# Nanobody variants against a molybdopterin synthase subunit

The target is the bacterial molybdopterin synthase sulfur carrier subunit.

Target sequence: MNIQVLYFAKLREKLGVSAETLDLPDGAAMVAMLLDVLRARGGVWTEALAAGGSFRVAVNQELAEMTMPLEDGDEVAIFPPVTGG

Starting nanobody, numbered sequentially along the chain: QVQLQESGGGLVQPGGSLRLSCAASGFTVGDDSPSWVRQAPGEGREWVSYISGLDGEAYYADSVKGRFTIARDNVKNTLYLLMDSLKSDDTAVYYCARRRMTTVGGGPKIGNVVWGQGTQVTVSS

A model of the two together, with the target as the first chain:
Amino acid sequence: MNIQVLYFAKLREKLGVSAETLDLPDGAAMVAMLLDVLRARGGVWTEALAAGGSFRVAVNQELAEMTMPLEDGDEVAIFPPVTGG
Amino acid sequence: QVQLQESGGGLVQPGGSLRLSCAASGFTVGDDSPSWVRQAPGEGREWVSYISGLDGEAYYADSVKGRFTIARDNVKNTLYLLMDSLKSDDTAVYYCARRRMTTVGGGPKIGNVVWGQGTQVTVSS
């Protein structure tokens, strides 16, 4: 499946990319797996997206948990917490 | 040659328990990010459980959380799915899947997913 990934704010700045398309296998993909793919790049990816780290994920503009299933054409936004804290 | 073979399915009553096994050959279960996926008749595939190969965390679909447990035995090279408190909605063919990430040709990508043949789980009252 093809997933569109968007990075915002400090994450976009740290990672040096604002958007990309990833190809994931159908029927076995969920948010945690996508994050593992990104973290496996190493360096700033591992640091910025560390497990339990300070970031949020949305799938198709709805806040998502790590277990949210992904489908072909889904848009996944990754961003830092934006509230006053 | 990479192969996966599921077993342990069967007919159970609601509230029953089963243990599914996925025997792996041609690769080491501990080196990959294995998962369980199921498919009910006339429906698409639904992921059930996943162990991250990077941090070892186990994840479960909301529909099975608290009832199912994924485990692996590196000595037997086998992945397990322990299913408790089974419900009729759990009726499906259960597959194990192997995923391997590679960094070929300009960055990380997921290699081909290898599927087993599936094992039928039927929960009926």

Every structure and outcome here reflects a prediction model's view of the interface, with nothing measured in a laboratory.

## Round 1

Problem: The binder's Asp31 (CDR1) has no lasting target contact, while its Arg99 (CDR3) lies against target Pro25 and Met33. What do D31N and R99Q do?

Solution: The pair is predicted to be tolerated, with no gain, and is not kept. Asn31 stays uninvolved, and Gln99 trades target Met33 for Val37, perhaps an even exchange.

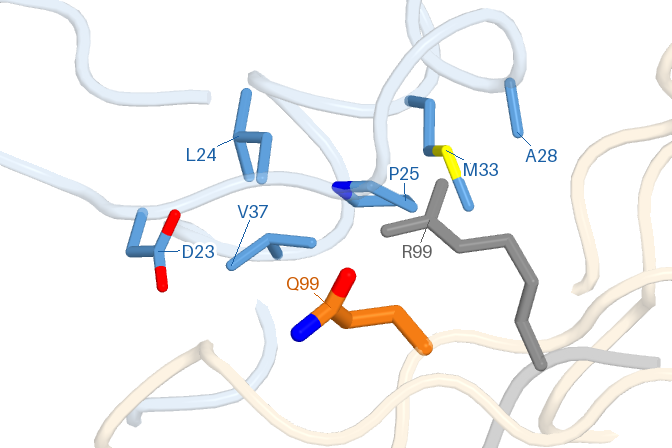
R99Q near target Pro25, Met33 and Val37, with the old side chain gray, the new one orange and target residues blue. Only one of the repeated predictions is pictured each time, with dashes for its possible hydrogen bonds; the text follows the consensus of the predictions, so the two can differ.

## Round 2

Problem: How does R99V fare, replacing the same arginine beside target Pro25 and Met33?

Solution: The modelled interface improves, and R99V is kept. Valine retains both contacts, and its compact, nonpolar side chain may fit this version of the binder more easily.

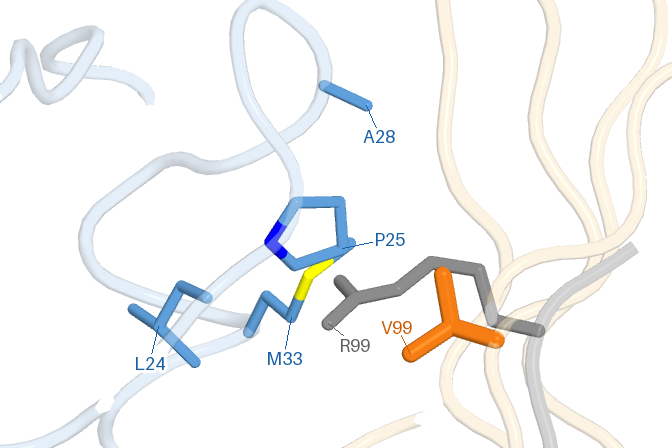
R99V beside target Pro25 and Met33.

## Round 3

Problem: Gly107 in CDR3 makes no consistent target contact. What follows from G107Q?

Solution: The predicted effect is positive, so G107Q carries forward. Gln107 grazes target Arg41, and binder Met101 gains contact with target Ala40. A polar side chain probably extends the loop's reach along the target helix.

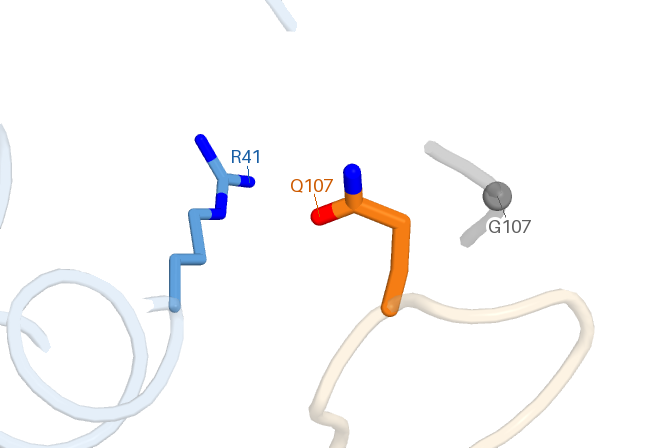
G107Q and target Arg41, with the old binder overlaid on the new pose.

## Round 4

Problem: Met101 in CDR3 rests on the target's helical Asp36, Val37 and Ala40. Does M101I matter?

Solution: It is predicted to be advantageous and joins the best design so far. Isoleucine touches the same residues, so contacts alone do not explain the gain, though its lower flexibility may help.

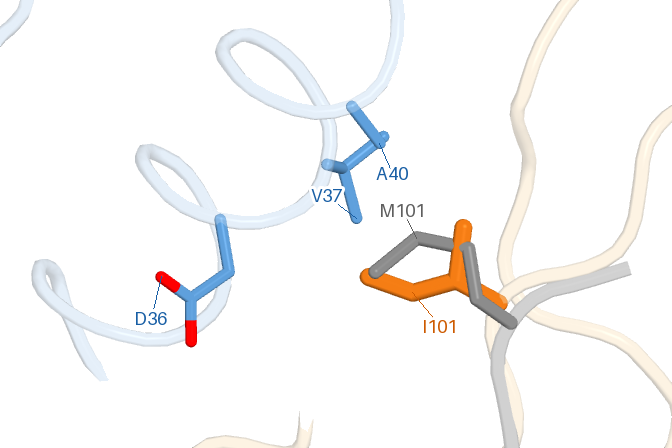
M101I with target Asp36, Val37 and Ala40.

## Round 5

Problem: Ser52 (CDR2) hydrogen-bonds to target Asp36. In CDR3, Pro108 meets target Ala40 and Arg41, and Ile110 meets target Pro25, Met33 and Val37. What about S52T, P108L and I110N?

Solution: The modelled interface deteriorates sharply, and none is kept. The binder shifts, Thr52 only brushes Asp36, and Leu108 and Asn110 disengage. Losing both a hydrogen bond and nonpolar packing is the likely cause.

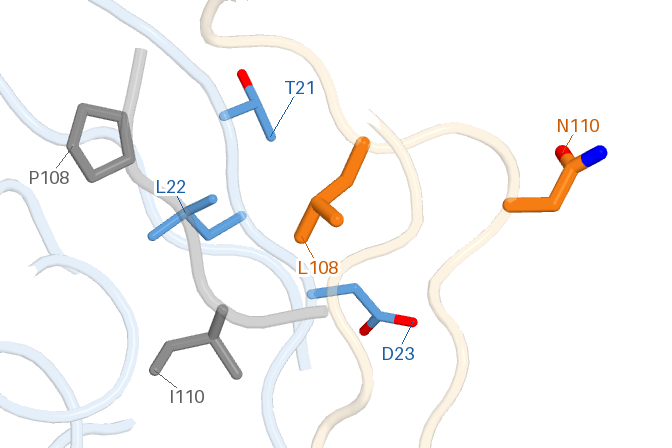
I110N and P108L near target Thr21, Leu22 and Asp23, with the old binder overlaid on the new pose.

## Round 6

Problem: Val113 in CDR3 touches target Pro25. What does V113I change?

Solution: The variant is less likely to bind, by the model, and is dropped. Ile113 still touches Pro25, but binder Gln107 loses a hydrogen bond to target Arg41, and framework Trp115 leaves target Ala28. The extra bulk may nudge the loop here.

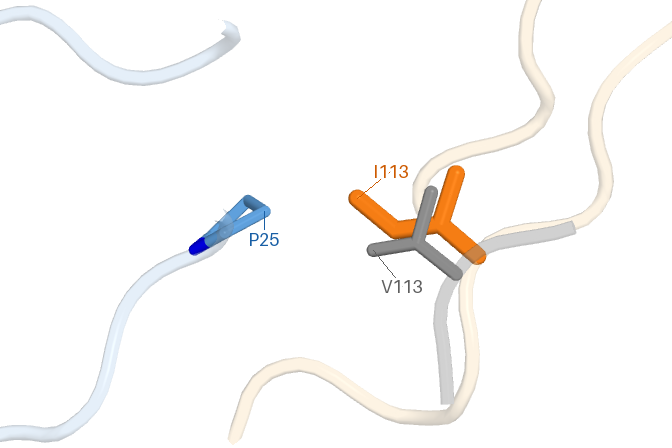
V113I beside target Pro25.

## Round 7

Problem: Tyr59 (CDR2) contacts target Ala32 and Met66, binder Ile101 sits on the target helix, and binder Gln107 bonds to target Arg41. How do Y59M, I101W and Q107D fare?

Solution: Together they are predicted to be severely damaging and are discarded. The model cannot place the binder reliably. Tryptophan might crowd the helix, but no single substitution can be blamed.

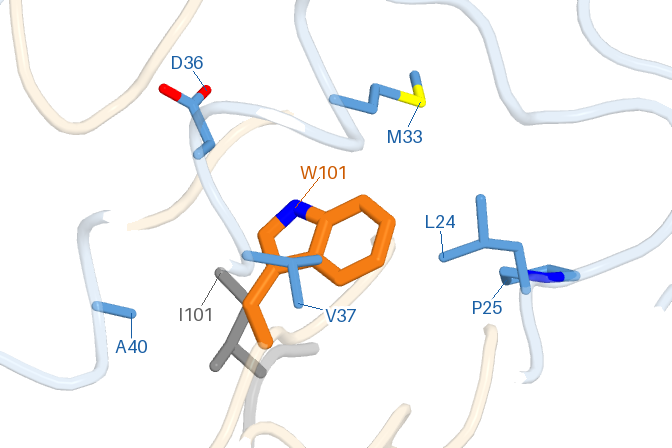
I101W with target Met33, Asp36, Val37 and Ala40.

## Round 8

Problem: Tyr50 (CDR2) touches target Met30 and Met33 and hydrogen-bonds to Asp36, while binder Ile110 covers target Pro25, Met33 and Val37. What happens with Y50F and I110Y?

Solution: The predicted effect is negative, and neither stays. Tyr110 adds target Leu24 and a bond to the Met33 backbone. Phe50 still packs but lacks the hydroxyl for Asp36, which binder Asp55 now approaches with a like charge. These costs, with contacts lost elsewhere, probably outweigh the gains.

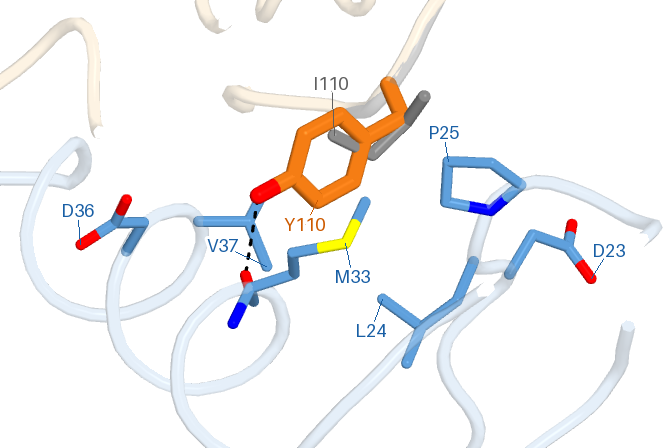
I110Y among target Leu24, Pro25, Met33 and Val37.

## Round 9

Problem: Q107I and I110L alter the binder's partners for target Arg41 and for the Pro25, Met33 and Val37 patch, respectively. What results?

Solution: The modelled interface deteriorates, so both are set aside. Leu110 holds the patch and adds target Leu24, but Ile107 loses contact. Its inability to hydrogen-bond with Arg41 is a plausible reason.

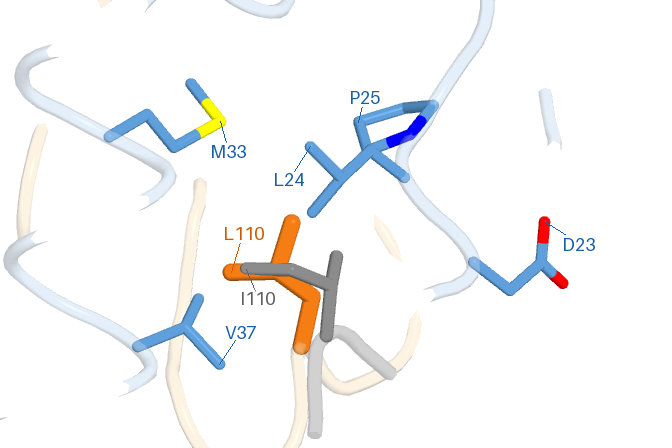
I110L among target Leu24, Pro25, Met33 and Val37.

## Round 10

Problem: Binder Val99 now leans on target Met33. What does restoring arginine with V99R do?

Solution: By the model, the variant is far less likely to bind, and valine stays. No dependable placement emerges, so contacts offer no explanation. Since the starting design accommodates arginine, its effect probably depends on the surrounding residues.

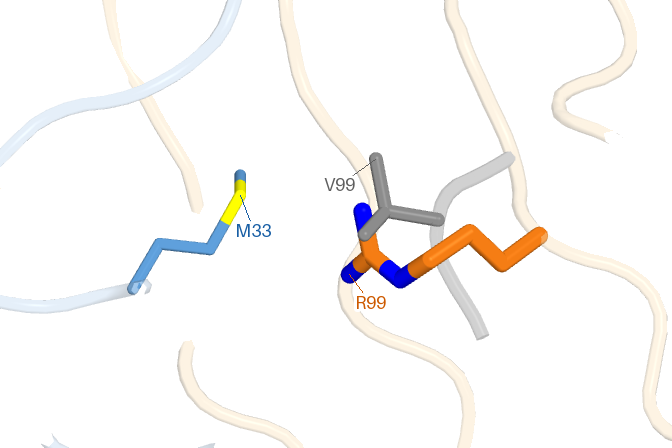
V99R and target Met33, with the variant overlaid on the earlier pose.

## Round 11

Problem: Binder Ser52 bonds to target Asp36, while Leu54 (CDR2) and Ile101 (CDR3) both touch target Asp36 and Ala40. What comes of S52R, L54N and I101M?

Solution: The predicted effect is strongly negative, and nothing carries forward. The binder's position becomes uncertain. Arginine may be too large for serine's place, and asparagine too polar for leucine's, though neither is tested alone.

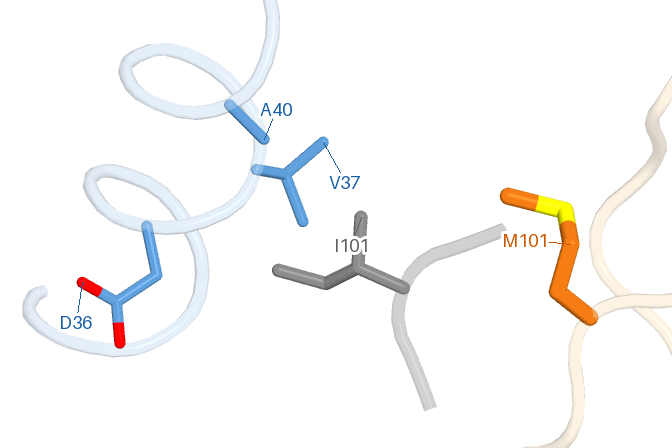
I101M and target Asp36, Val37 and Ala40, with the variant overlaid on the earlier pose.

## Round 12

Problem: Pro34 (CDR1) has no stable target contact, and binder Val99 touches target Met33. What if P34M accompanies V99R?

Solution: The modelled interface improves, making this the best design so far. Arg99 meets Met33 and hydrogen-bonds to the backbone of target Ala28. Binder Tyr59 gains target Met30 and Thr67, although some other contacts disappear. Comparison with round 10 points to Met34, which makes no steady contact itself and may reshape the binder to accommodate arginine.

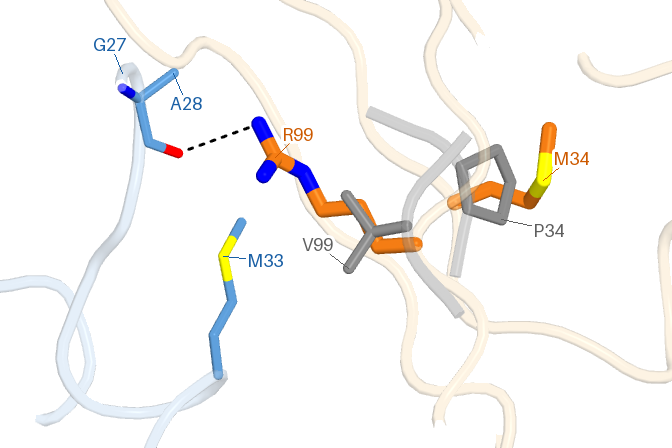
V99R and P34M with target Gly27, Ala28 and Met33.

## Round 13

Problem: Binder Tyr50 and Ser52 both bond to target Asp36, which binder Ile101 also touches. How do Y50M, S52T and I101Y perform?

Solution: They are predicted to be highly damaging and are not adopted. The model finds no convincing arrangement, possibly because three neighbors of Asp36 change at once.

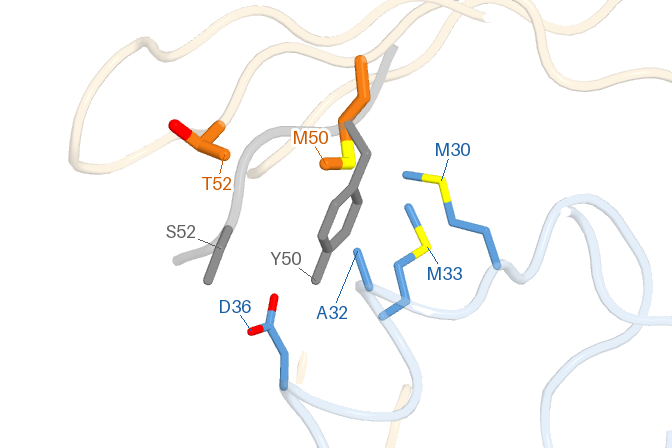
Y50M and S52T with target Met30, Ala32, Met33 and Asp36.

## Round 14

Problem: Besides bonding to target Asp36, binder Tyr50 lies against target Met30, Ala32 and Met33. What does Y50I do alone?

Solution: The modelled interface deteriorates greatly, so tyrosine remains. Ile50 reaches only Met30, suggesting that this site needs both the ring's reach and its hydroxyl.

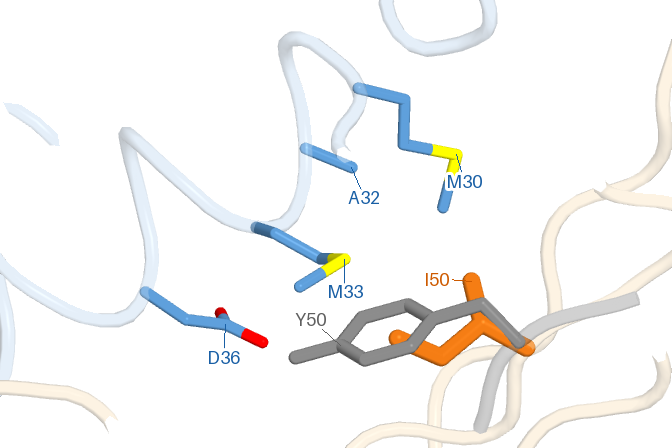
Y50I with target Met30, Ala32, Met33 and Asp36.

## Round 15

Problem: Ala58 (CDR2) has no regular target contact, binder Ile101 rests on the target helix, and binder Val113 touches target Pro25. What about A58T, I101M and V113I?

Solution: This variant is more likely to bind, by the model, and all three are kept. Their own contacts are unchanged, but binder Lys109 gains a salt bridge to target Asp23 and binder Leu54 reaches target Arg39. These may offset binder Asp55 nearing target Asp36. Met101 and Ile113 are each disfavored in earlier single comparisons, so context probably matters.

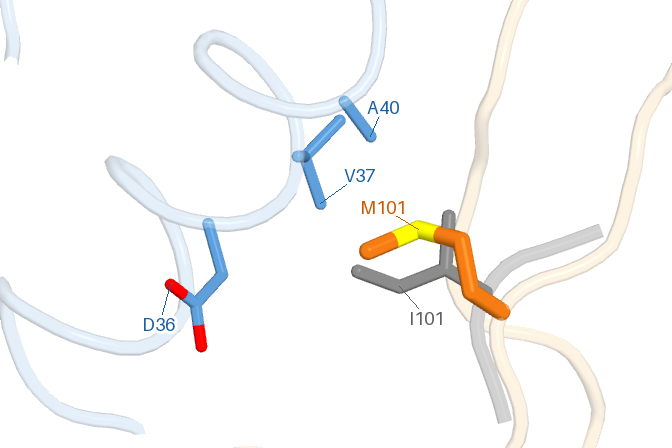
I101M against target Asp36, Val37 and Ala40.

## Round 16

Problem: Binder Leu54 touches target Arg39 and Ala40. In CDR3, Arg99 bonds to the backbone of target Gly27 and Ala28, and Gly111 skims target Pro25. What do L54I, R99S and G111Q bring?

Solution: The predicted effect is strongly negative, and the set is rejected. Ile54 moves to target Asp36, Ser99 scarcely reaches target Met33, and Gln111 has no steady partner. Losing the backbone bonds and the Lys109 salt bridge probably contributes.

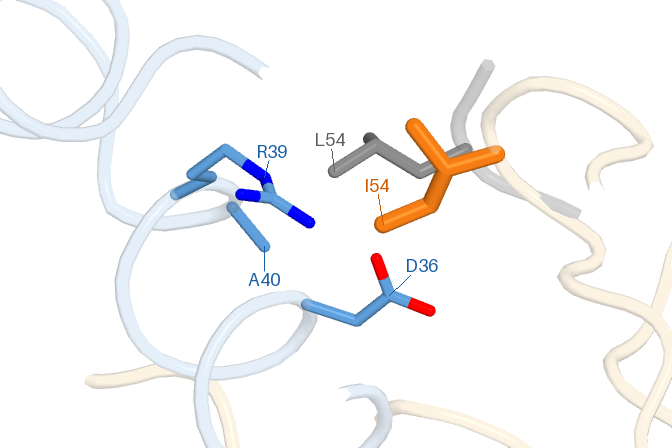
L54I with target Asp36, Arg39 and Ala40.

## What the predictions favor

The best design overall comes from round 15. It differs from the start by P34M, A58T, G107Q and V113I, and its confidently modelled interface is greatly improved.

Final sequence: QVQLQESGGGLVQPGGSLRLSCAASGFTVGDDSMSWVRQAPGEGREWVSYISGLDGETYYADSVKGRFTIARDNVKNTLYLLMDSLKSDDTAVYYCARRRMTTVGGQPKIGNIVWGQGTQVTVSS

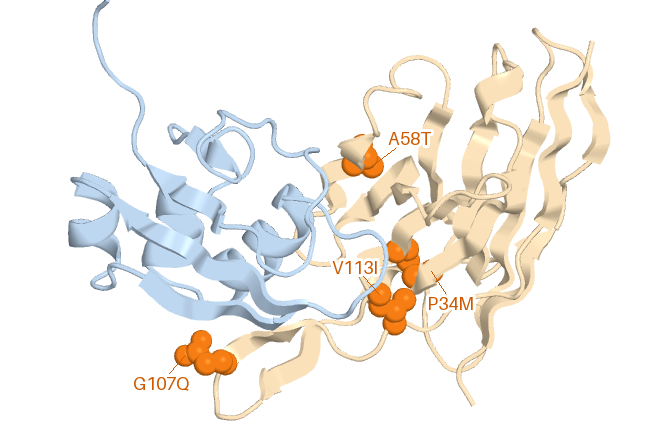
The final complex, with the target pale blue, the binder pale orange and side chains that differ from the start as orange spheres.

In CDR2, the predictions favor hydroxyls at Tyr50 and Ser52 for target Asp36, leucine at 54 against the helix, and aromatic Tyr59 joining framework Trp47 around target Met30 and Thr67.

In CDR3, they favor nonpolar side chains at 101, 108, 110 and 113 over target Pro25, Val37 and Ala40, with Gln107 bonding to target Arg41 and Lys109 pairing with target Asp23. Binder position 99 suits valine, or arginine when supported by binder Met34.

They disfavor removing the hydrogen bonds to target Asp36 or Arg41, as well as the tested combinations that put a large aromatic at binder position 101 or asparagine at 110.